Q: A tyrosine on a strand, with two glycines close by, marks this site on a bacterial DNA methyltransferase. The binder is a 64-residue helical minibinder.

The target sequence is: MTKLYNLKRQKQTRRRLRRDRTKAEAILWSRLRNRQLGYKFRRQYGIGKYVVDFCCPSVKLVVELDGGIHNSPEQAIKDRRRQKFLEDLGLRVKRYLNKDVASNLDDVLKDLFKVCKDLSVGEE

The starting design is: DNPEDDELLDELIRILVRLIRRGAASPEVLRRLAEILKELYRREGFPPEAFDFVEDVIDEAERQ

Folding the sequences together gives this model.
């Protein structure tokens, strides 16, 4: 009973996290699209073998949504390789928690705008 | 499919981007290298979006 219950809880957790990420992505895109922050964002943007949630190419900013769940050592290695690859290409990576996008959206947008502005000044 | 091939593709894209940004080769050579790399990615099964970033880097470099 305990083993079966724990496996069922893990499956339910993974399903919930996927739904939360999908919702957070839609919420954030609804506020990024059409240059609403003054910068052009693209969603599901391809950078070699990786697809990132959002990118603002003009300031070289990648935005990733994160569930905050601890992963296996193998997944942690893959995450570090992804991060290094993006940084080697001159991209800044900014991560926001799915729950912060859902519950603290105005703070996320203020932070994101400041990051974009700081990167614009640093570029020129 | 092969992790070692994936790492080689990652290294090739790093090299291409570095060459573009440094102006280390003529625009003609850089475009030919980009087309070769696009074909390698296509053969590995990556979608056209895999080159969104590279296309933007090339466009930026051409605007000087």
């Amino acid at each position: 009973m305990t083993k079966l219950y724990n496996l069922k809880r893990q499956k339910q957790t993974r399903r919930r996290l996927r739904r939360d990420r999908t919702k957070a992505e839609a919420i954030l895109w609804s506020r990024l699209r059409n240059r609403q922050l003054g910068y052009k964002f693209r969603r599901q943007y391809g950078i070699g073998k990786y697809v990132v949630d959002f990118c603002c190419p003009s300031v070289k900013l990648v935005v990733e949504l994160d569930g905050g769940i601890h992963n296996s050592p193998e997944q942690a290695i893959k995450d570090r390789r992804r991060q290094k690859f993006l940084e080697d290409l001159g991209l800044r990576v900014k991560r926001y928690l799915n729950k912060d996008v859902a519950s603290n959206l105005d703070d996320v947008l203020k932070d994101l705008f400041k990051v974009c502005k700081d990167l614009s000044v640093g570029e020129e | 499919d092969n992790p070692e091939d994936d790492e080689l593709l990652d290294e090739l894209i790093r090299i291409l981007v570095r060459l573009i940004r440094r102006g280390a080769a003529s625009p003609e050579v850089l475009r030919r290298l980009a087309e070769i790399l696009k074909e390698l990615y296509r053969r590995e099964g990556f979608p056209p979006e895999a080159f969104d970033f590279v296309e933007d880097v090339i466009d930026e470099a051409e605007r000087q």

How do they meet?

A: The binder's third helix lies along the target's Tyr45 to Gly48, and its first helix covers the target's Phe85 and Leu89. All structures and binding effects here come from computation, not measurement. Each variant is compared with the reference, the best design so far.

Q: The binder's Glu49 grazes target Gly46 and Ile47, while its Ala50 rests on target Gly48 with a backbone hydrogen bond. Briefly, E49R with A50I, and binding?

A: No real effect is predicted. Arg49 bonds to the target's Gln44 backbone, and Ile50 keeps alanine's contacts.

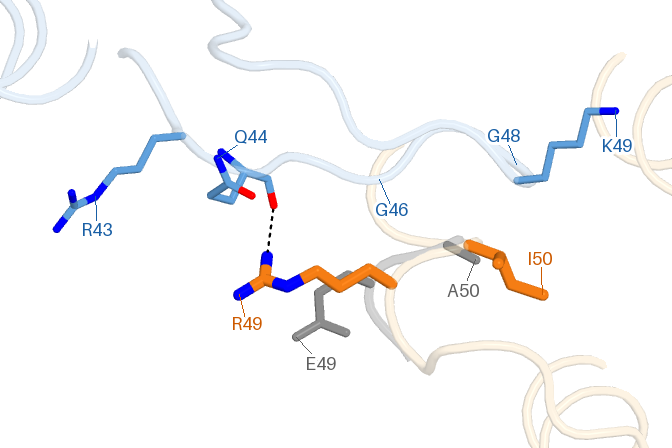
E49R and A50I near target Gln44, Gly46 and Gly48, with old side chains gray, new ones orange and target residues blue. Here and below, any dashes link polar atoms that lie close in one sampled model; the text follows the consensus of the predictions, so the two can differ.

Q: The binder's Arg14 lies against target Phe85 and forms a salt bridge with Asp88. How does R14F, together with A50L at the Gly48 contact, alter the interaction?

A: The predicted interaction is greatly diminished, and no reliable binding arrangement emerges. Losing the salt bridge or crowding the glycine could be responsible.

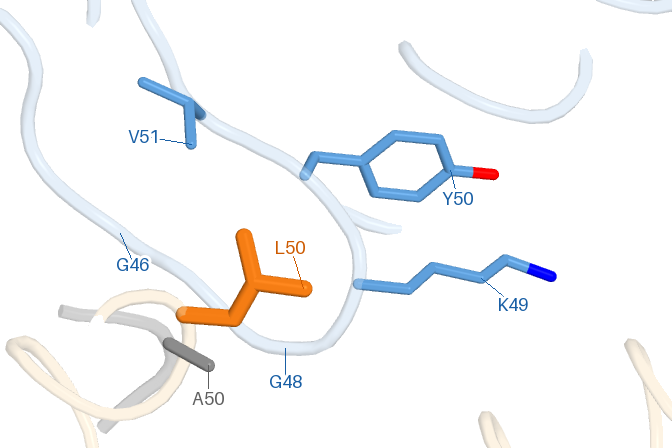
A50L beside target Gly48 and Lys49.

Q: The binder's Phe53 nestles among target Tyr45, Ile47, Leu89 and Leu91, its backbone bonding to Gly46 and Tyr45. Would F53H be preferred over the reference?

A: No, the reference is predicted to bind better, and the variant's placement is uncertain. A smaller, polar ring probably suits this greasy pocket poorly.

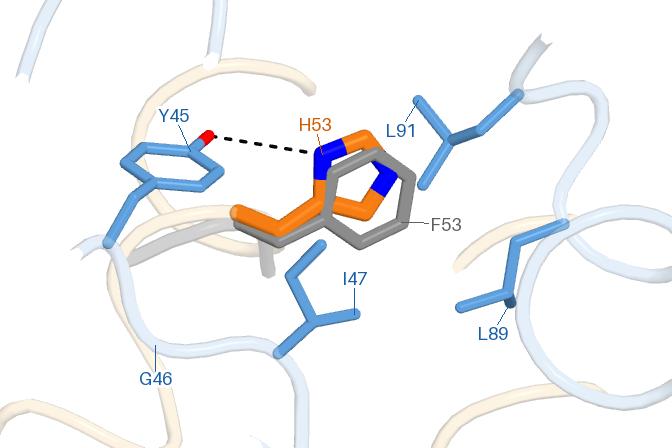
F53H among target Tyr45, Ile47, Leu89 and Leu91.

Q: The binder's Phe51 has no lasting target contact. Does F51W strengthen the hold?

A: No, predicted binding gets weaker. Trp51 only brushes target Gly46, and the binder's Asp6 gains a salt bridge to target Lys49. Neither explains the decline.

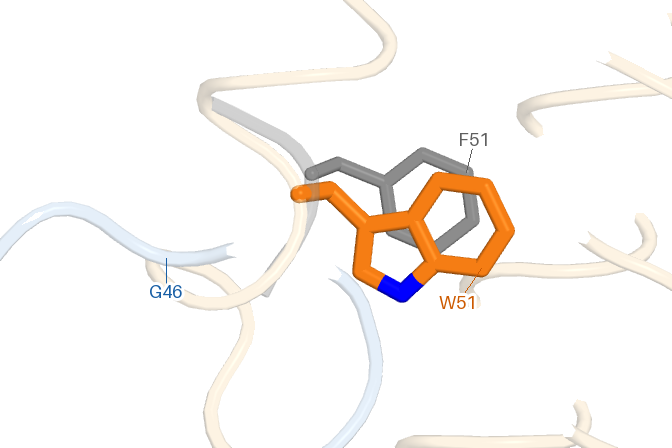
F51W near target Gly46.

Q: The binder's Glu60 pairs with target Lys60 but also sits near the like-charged Glu123. With E60V, plus A50N at the Gly48 contact, is the binder stronger or weaker?

A: Neither; it is predicted to be comparable. Val60 loses touch with the target, while Asn50 bonds to the target backbone at Gly48 and Lys49, and the binder's Glu49 gains a backbone bond to target Gly46. Gains and losses may cancel.

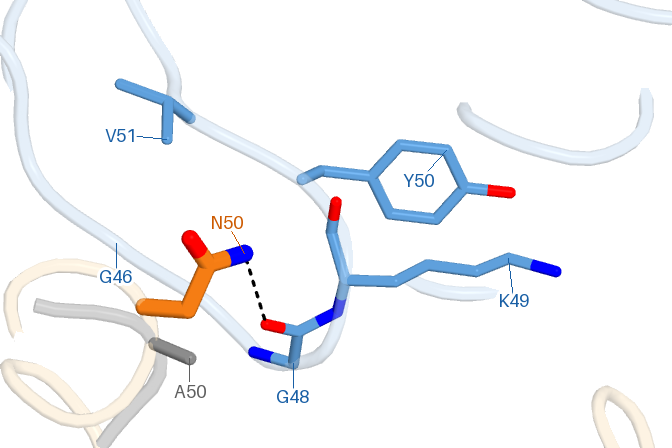
A50N beside target Gly48 and Lys49.

Q: The binder's Asp6 leans on target Lys49. What does D6E do to binding?

A: Essentially nothing, in the prediction. The longer Glu6 adds a salt bridge to that lysine, but such pairs often gain little when water competes for both charges.

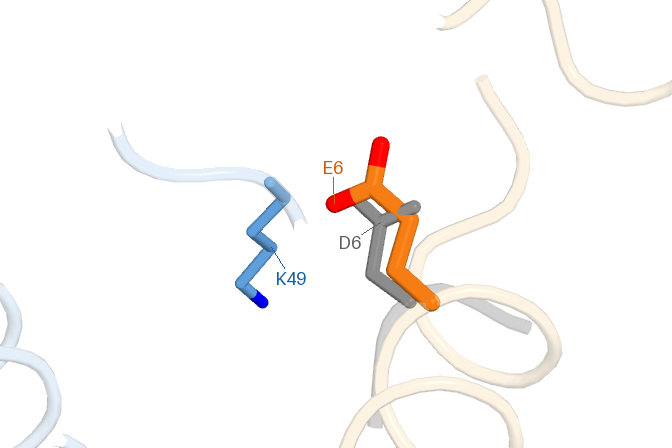
D6E beside target Lys49.

Q: In the binder's loop, Phe46 has no steady target partner, and Glu49 only skims target Gly46 and Ile47. How do F46Y and E49Q alter the interaction?

A: The predicted interaction is greatly enhanced, and this variant becomes the reference. Tyr46 settles against target Lys49, which the binder's Asp6 leaves. Gln49 bonds to the target's Gln44 backbone and touches Val51. The loop seems to become a useful binding surface, though neither replacement can be credited alone.

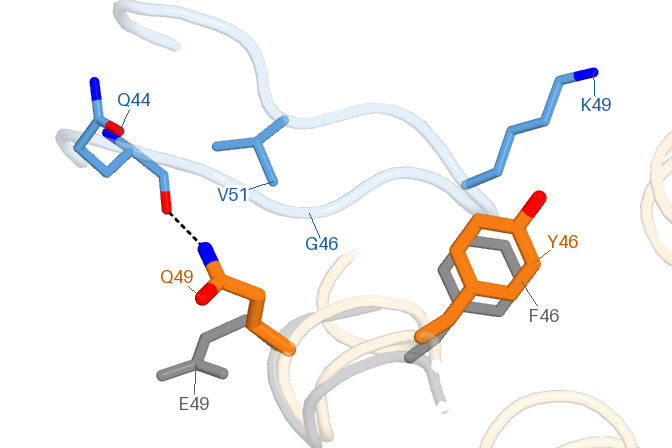
F46Y and E49Q with target Gln44, Lys49 and Val51.

Q: The binder's Phe53 still fills the pocket lined by target Tyr45, Ile47, Leu89 and Leu91. Would F53Y be preferred?

A: No, the reference binds better in the prediction. Tyr53 keeps the packing and adds a hydrogen bond to the target's Leu89 backbone, but the binder's Tyr41 and Tyr46 lose target Gly48 and Lys49. Accommodating the hydroxyl may shift the binder.

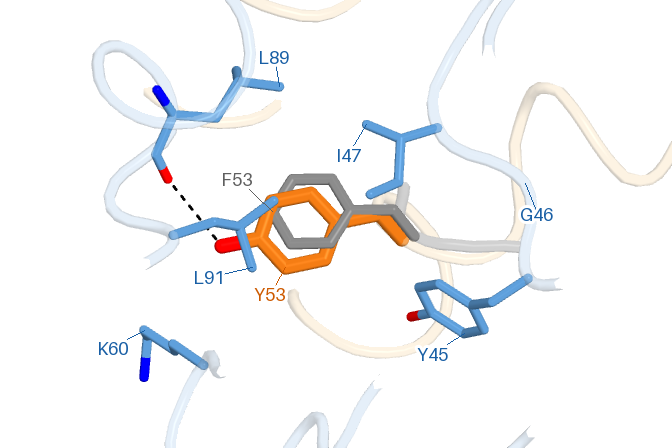
F53Y among target Tyr45, Ile47, Leu89 and Leu91.

Q: The binder's Gln49 touches target Val51 and bonds to the Gln44 backbone. Does Q49Y strengthen the hold?

A: No, computed binding gets much weaker. Tyr49 keeps Val51 but loses the bond, and the binder's Asp10 and Arg14 lose packing on target Lys49 and Phe85. Despite new polar contacts elsewhere, the rigid ring probably disturbs the fit.

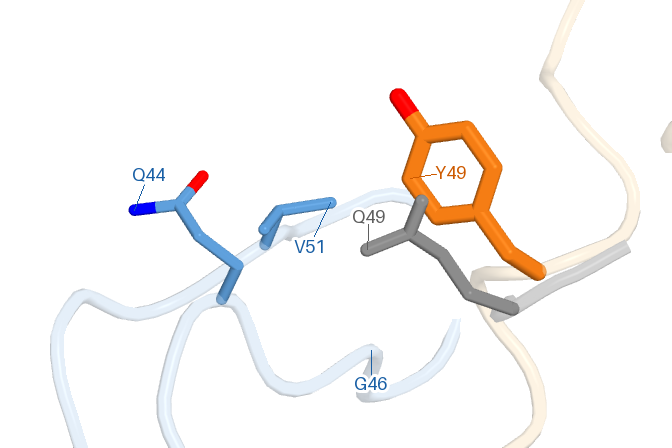
Q49Y near target Gln44 and Val51.

Q: If F53S replaces the binder's ring in the pocket beside target Tyr45, is the result stronger or weaker?

A: Much weaker, by prediction, with no dependable docked position. Serine is small and polar, and presumably leaves the pocket unfilled.

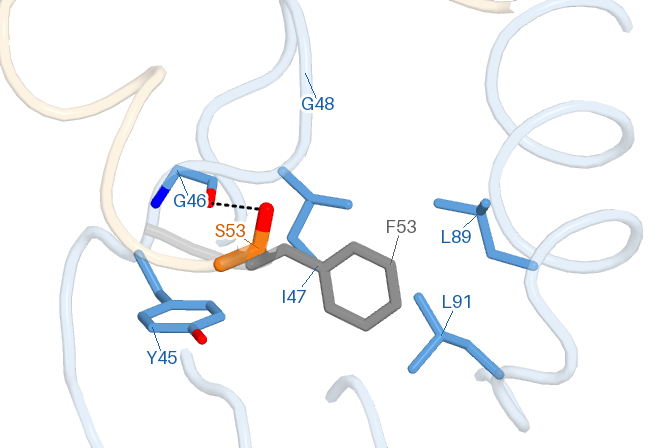
F53S with target Tyr45, Ile47, Leu89 and Leu91.

Q: The binder's Arg14 touches target Phe85 and pairs with Asp88, and its Phe53 occupies the pocket. Briefly, R14E with F53V?

A: They are predicted to impair binding severely. Glu14 touches target Phe85 and Leu89 but brings a negative charge near Asp88. Val53 keeps target Tyr45 and Ile47 yet falls short of both leucines. Repulsion and lost packing may both contribute.

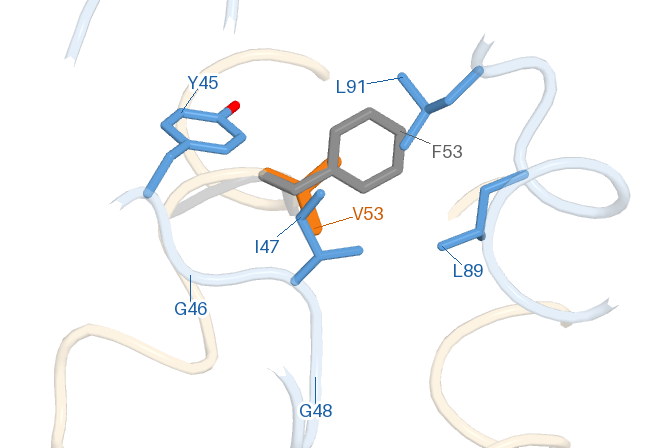
F53V with target Tyr45, Ile47, Leu89 and Leu91.

Q: The binder's Arg21 bonds to the target's Leu89 backbone, close to the like-charged Lys60. How does R21M, with F53V in the pocket, alter the interaction?

A: It is expected to be sharply diminished, and the complex cannot be modelled with confidence. Methionine's side chain cannot donate that bond and valine is short for the pocket, but their effects cannot be separated.

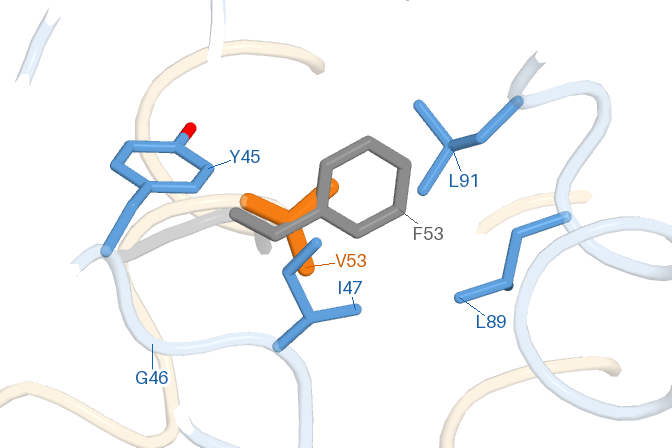
F53V near target Tyr45, Gly46 and the pocket leucines.

Q: The binder's Glu60 forms a salt bridge with target Lys60. Would E60L be preferred?

A: No, the prediction favors the reference. Leu60 finds no steady partner. The lost bridge is a plausible cause, although valine here was tolerated alongside A50N, which may have compensated.

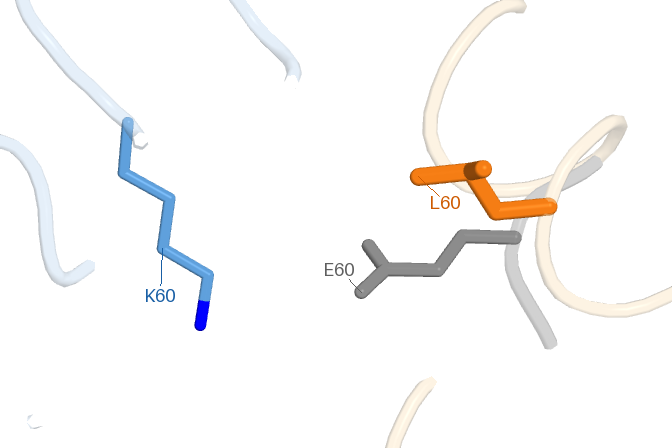
E60L near target Lys60.

Q: Does R21S, at the binder arginine that bonds to the target's Leu89 backbone, strengthen the hold?

A: No, modelled binding weakens. Ser21 no longer reaches the target, and the binder's Glu60 loses its bridge to target Lys60. Arginine's reach apparently outweighs its nearness to another positive charge.

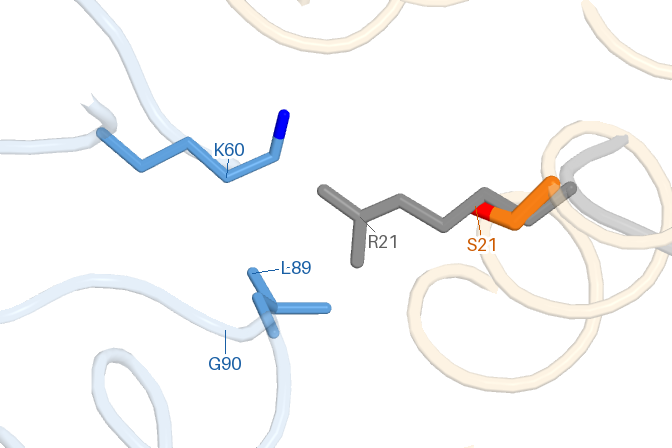
R21S near target Lys60, Leu89 and Gly90.

Q: In the reference, the binder's Glu7 pairs with target Arg81, and its Val17 rests on target Leu89. With E7G and V17L, is it stronger or weaker?

A: Far weaker, as computed. Gly7 gives up the salt bridge, while Leu17 still meets Leu89. The binder's Gln49 and Glu60 also lose their polar links to the target. Glycine may loosen the helix, or leucine may crowd the contact.

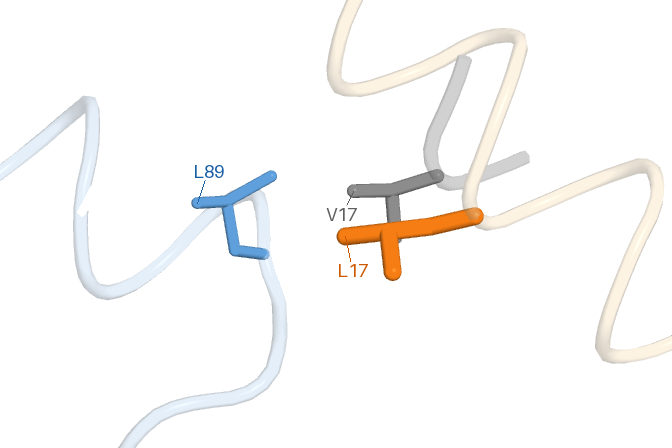
V17L beside target Leu89.

Q: The binder's Ile13 sits against target Phe85 and Leu89. What does I13Y do to binding?

A: It improves predicted binding and joins F46Y and E49Q in the reference. Tyr13 keeps both contacts and reaches target Gly48, bonding to its backbone, while the binder's Pro47 gains target Lys49 and Val51. A ring with a polar tip seems to suit a greasy patch bordered by exposed backbone, even though the binder's Arg14 salt bridge and Gln49 hydrogen bond disappear.

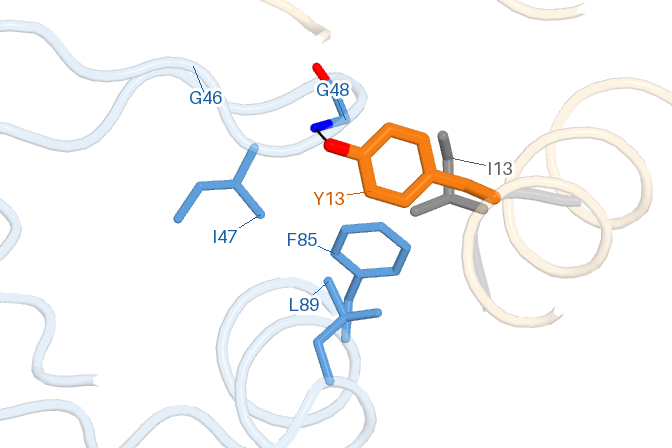
I13Y with target Gly48, Phe85 and Leu89.

Q: The binder's Arg21 still bonds to the target's Leu89 backbone near Lys60, and its Phe53 still holds the pocket. How do R21E and F53Y alter the interaction?

A: The predicted interaction is diminished. Glu21 pairs with target Lys60, but the binder's Glu60 loses that partner, so the bridge may merely change hands. The Leu89 backbone bond goes, Tyr53 slips off that leucine, and the binder's Pro47 loses its contacts.

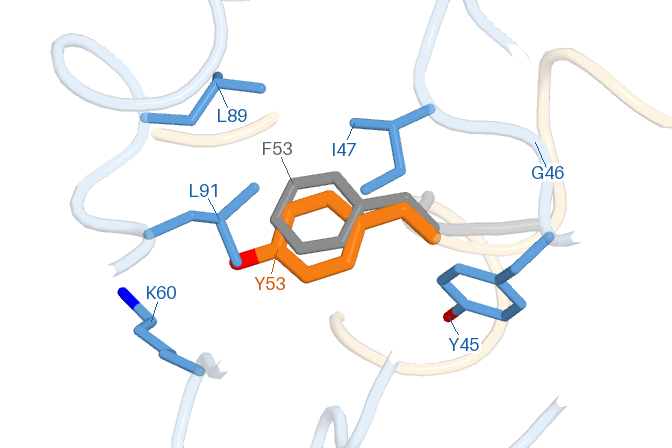
F53Y with target Tyr45, Ile47, Lys60, Leu89 and Leu91.

Q: The binder's Ala50 lies on target Gly48, backbone bonded to backbone. Would A50V be preferred?

A: No, the reference is predicted to bind far better. Val50 keeps those contacts and adds target Lys49, but the binder's Pro47 comes away from target Lys49 and Val51. Isoleucine and asparagine were tolerated in paired variants of the starting design, so any crowding may depend on the remodelled surroundings.

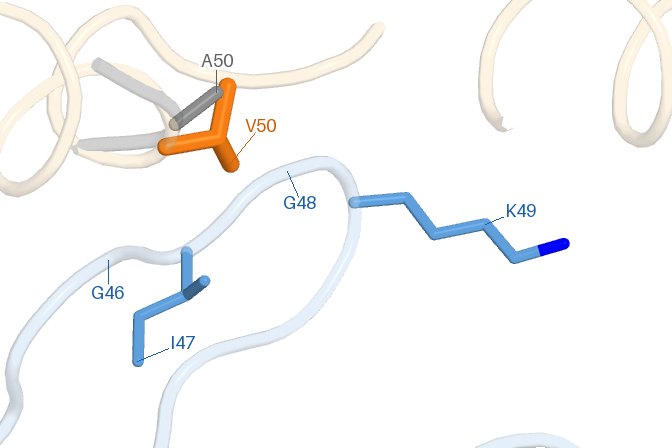
A50V beside target Gly48 and Lys49.

Q: The binder's Glu55 has no steady target contact, whereas its Phe53 sits in the pocket. Does F53Y with E55R strengthen the hold?

A: No, predicted binding falls steeply. Tyr53 keeps the pocket contacts and Arg55 finds no partner, while the binder's Pro47 again loses target Lys49 and Val51. That loss may matter, but the contacts do not explain so large a drop.

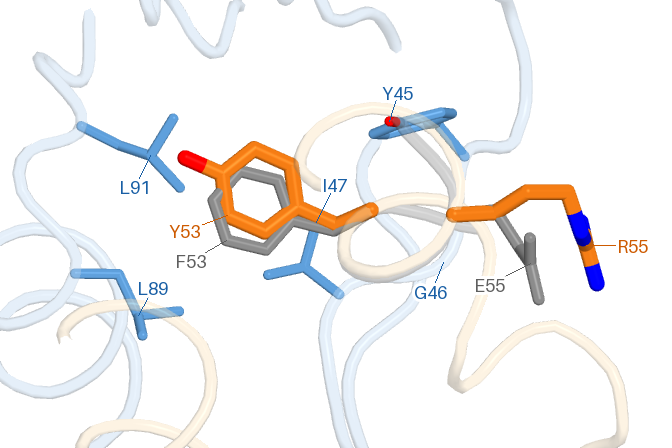
F53Y and E55R with target Tyr45, Ile47, Leu89 and Leu91.

Q: Which design is best overall?

A: The one carrying I13Y, F46Y and E49Q. It is predicted to bind far better than the start, with a confidently modelled interface.

Its sequence is: DNPEDDELLDELYRILVRLIRRGAASPEVLRRLAEILKELYRREGYPPQAFDFVEDVIDEAERQ

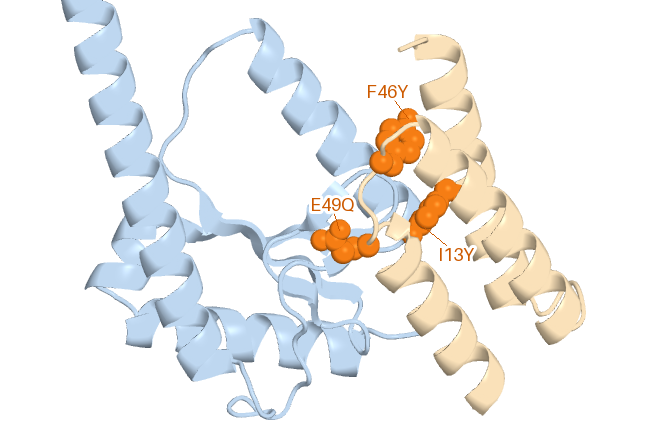
The final complex, with the target pale blue, the binder pale orange and side chains that differ from the start as orange spheres.

Q: What does this target want from a binder?

A: The predictions favor phenylalanine at binder position 53, filling the pocket of target Tyr45, Ile47, Leu89 and Leu91, and tyrosine at 13, spanning target Phe85, Leu89 and Gly48. They favor Tyr46 and Gln49 together in the binder's loop, which lies on target Lys49 and Val51, and a small Ala50 against target Gly48.

Around that core, they support keeping the binder's Arg21 for the target's Leu89 backbone and its Glu60 for target Lys60. The binder's Asp52 and Asp56, never varied, add polar contacts to target Gly46, Tyr45 and Arg42. The predictions discourage smaller or more polar residues at binder position 53, tryptophan at 51, tyrosine at 49, and valine at 50 in the final setting.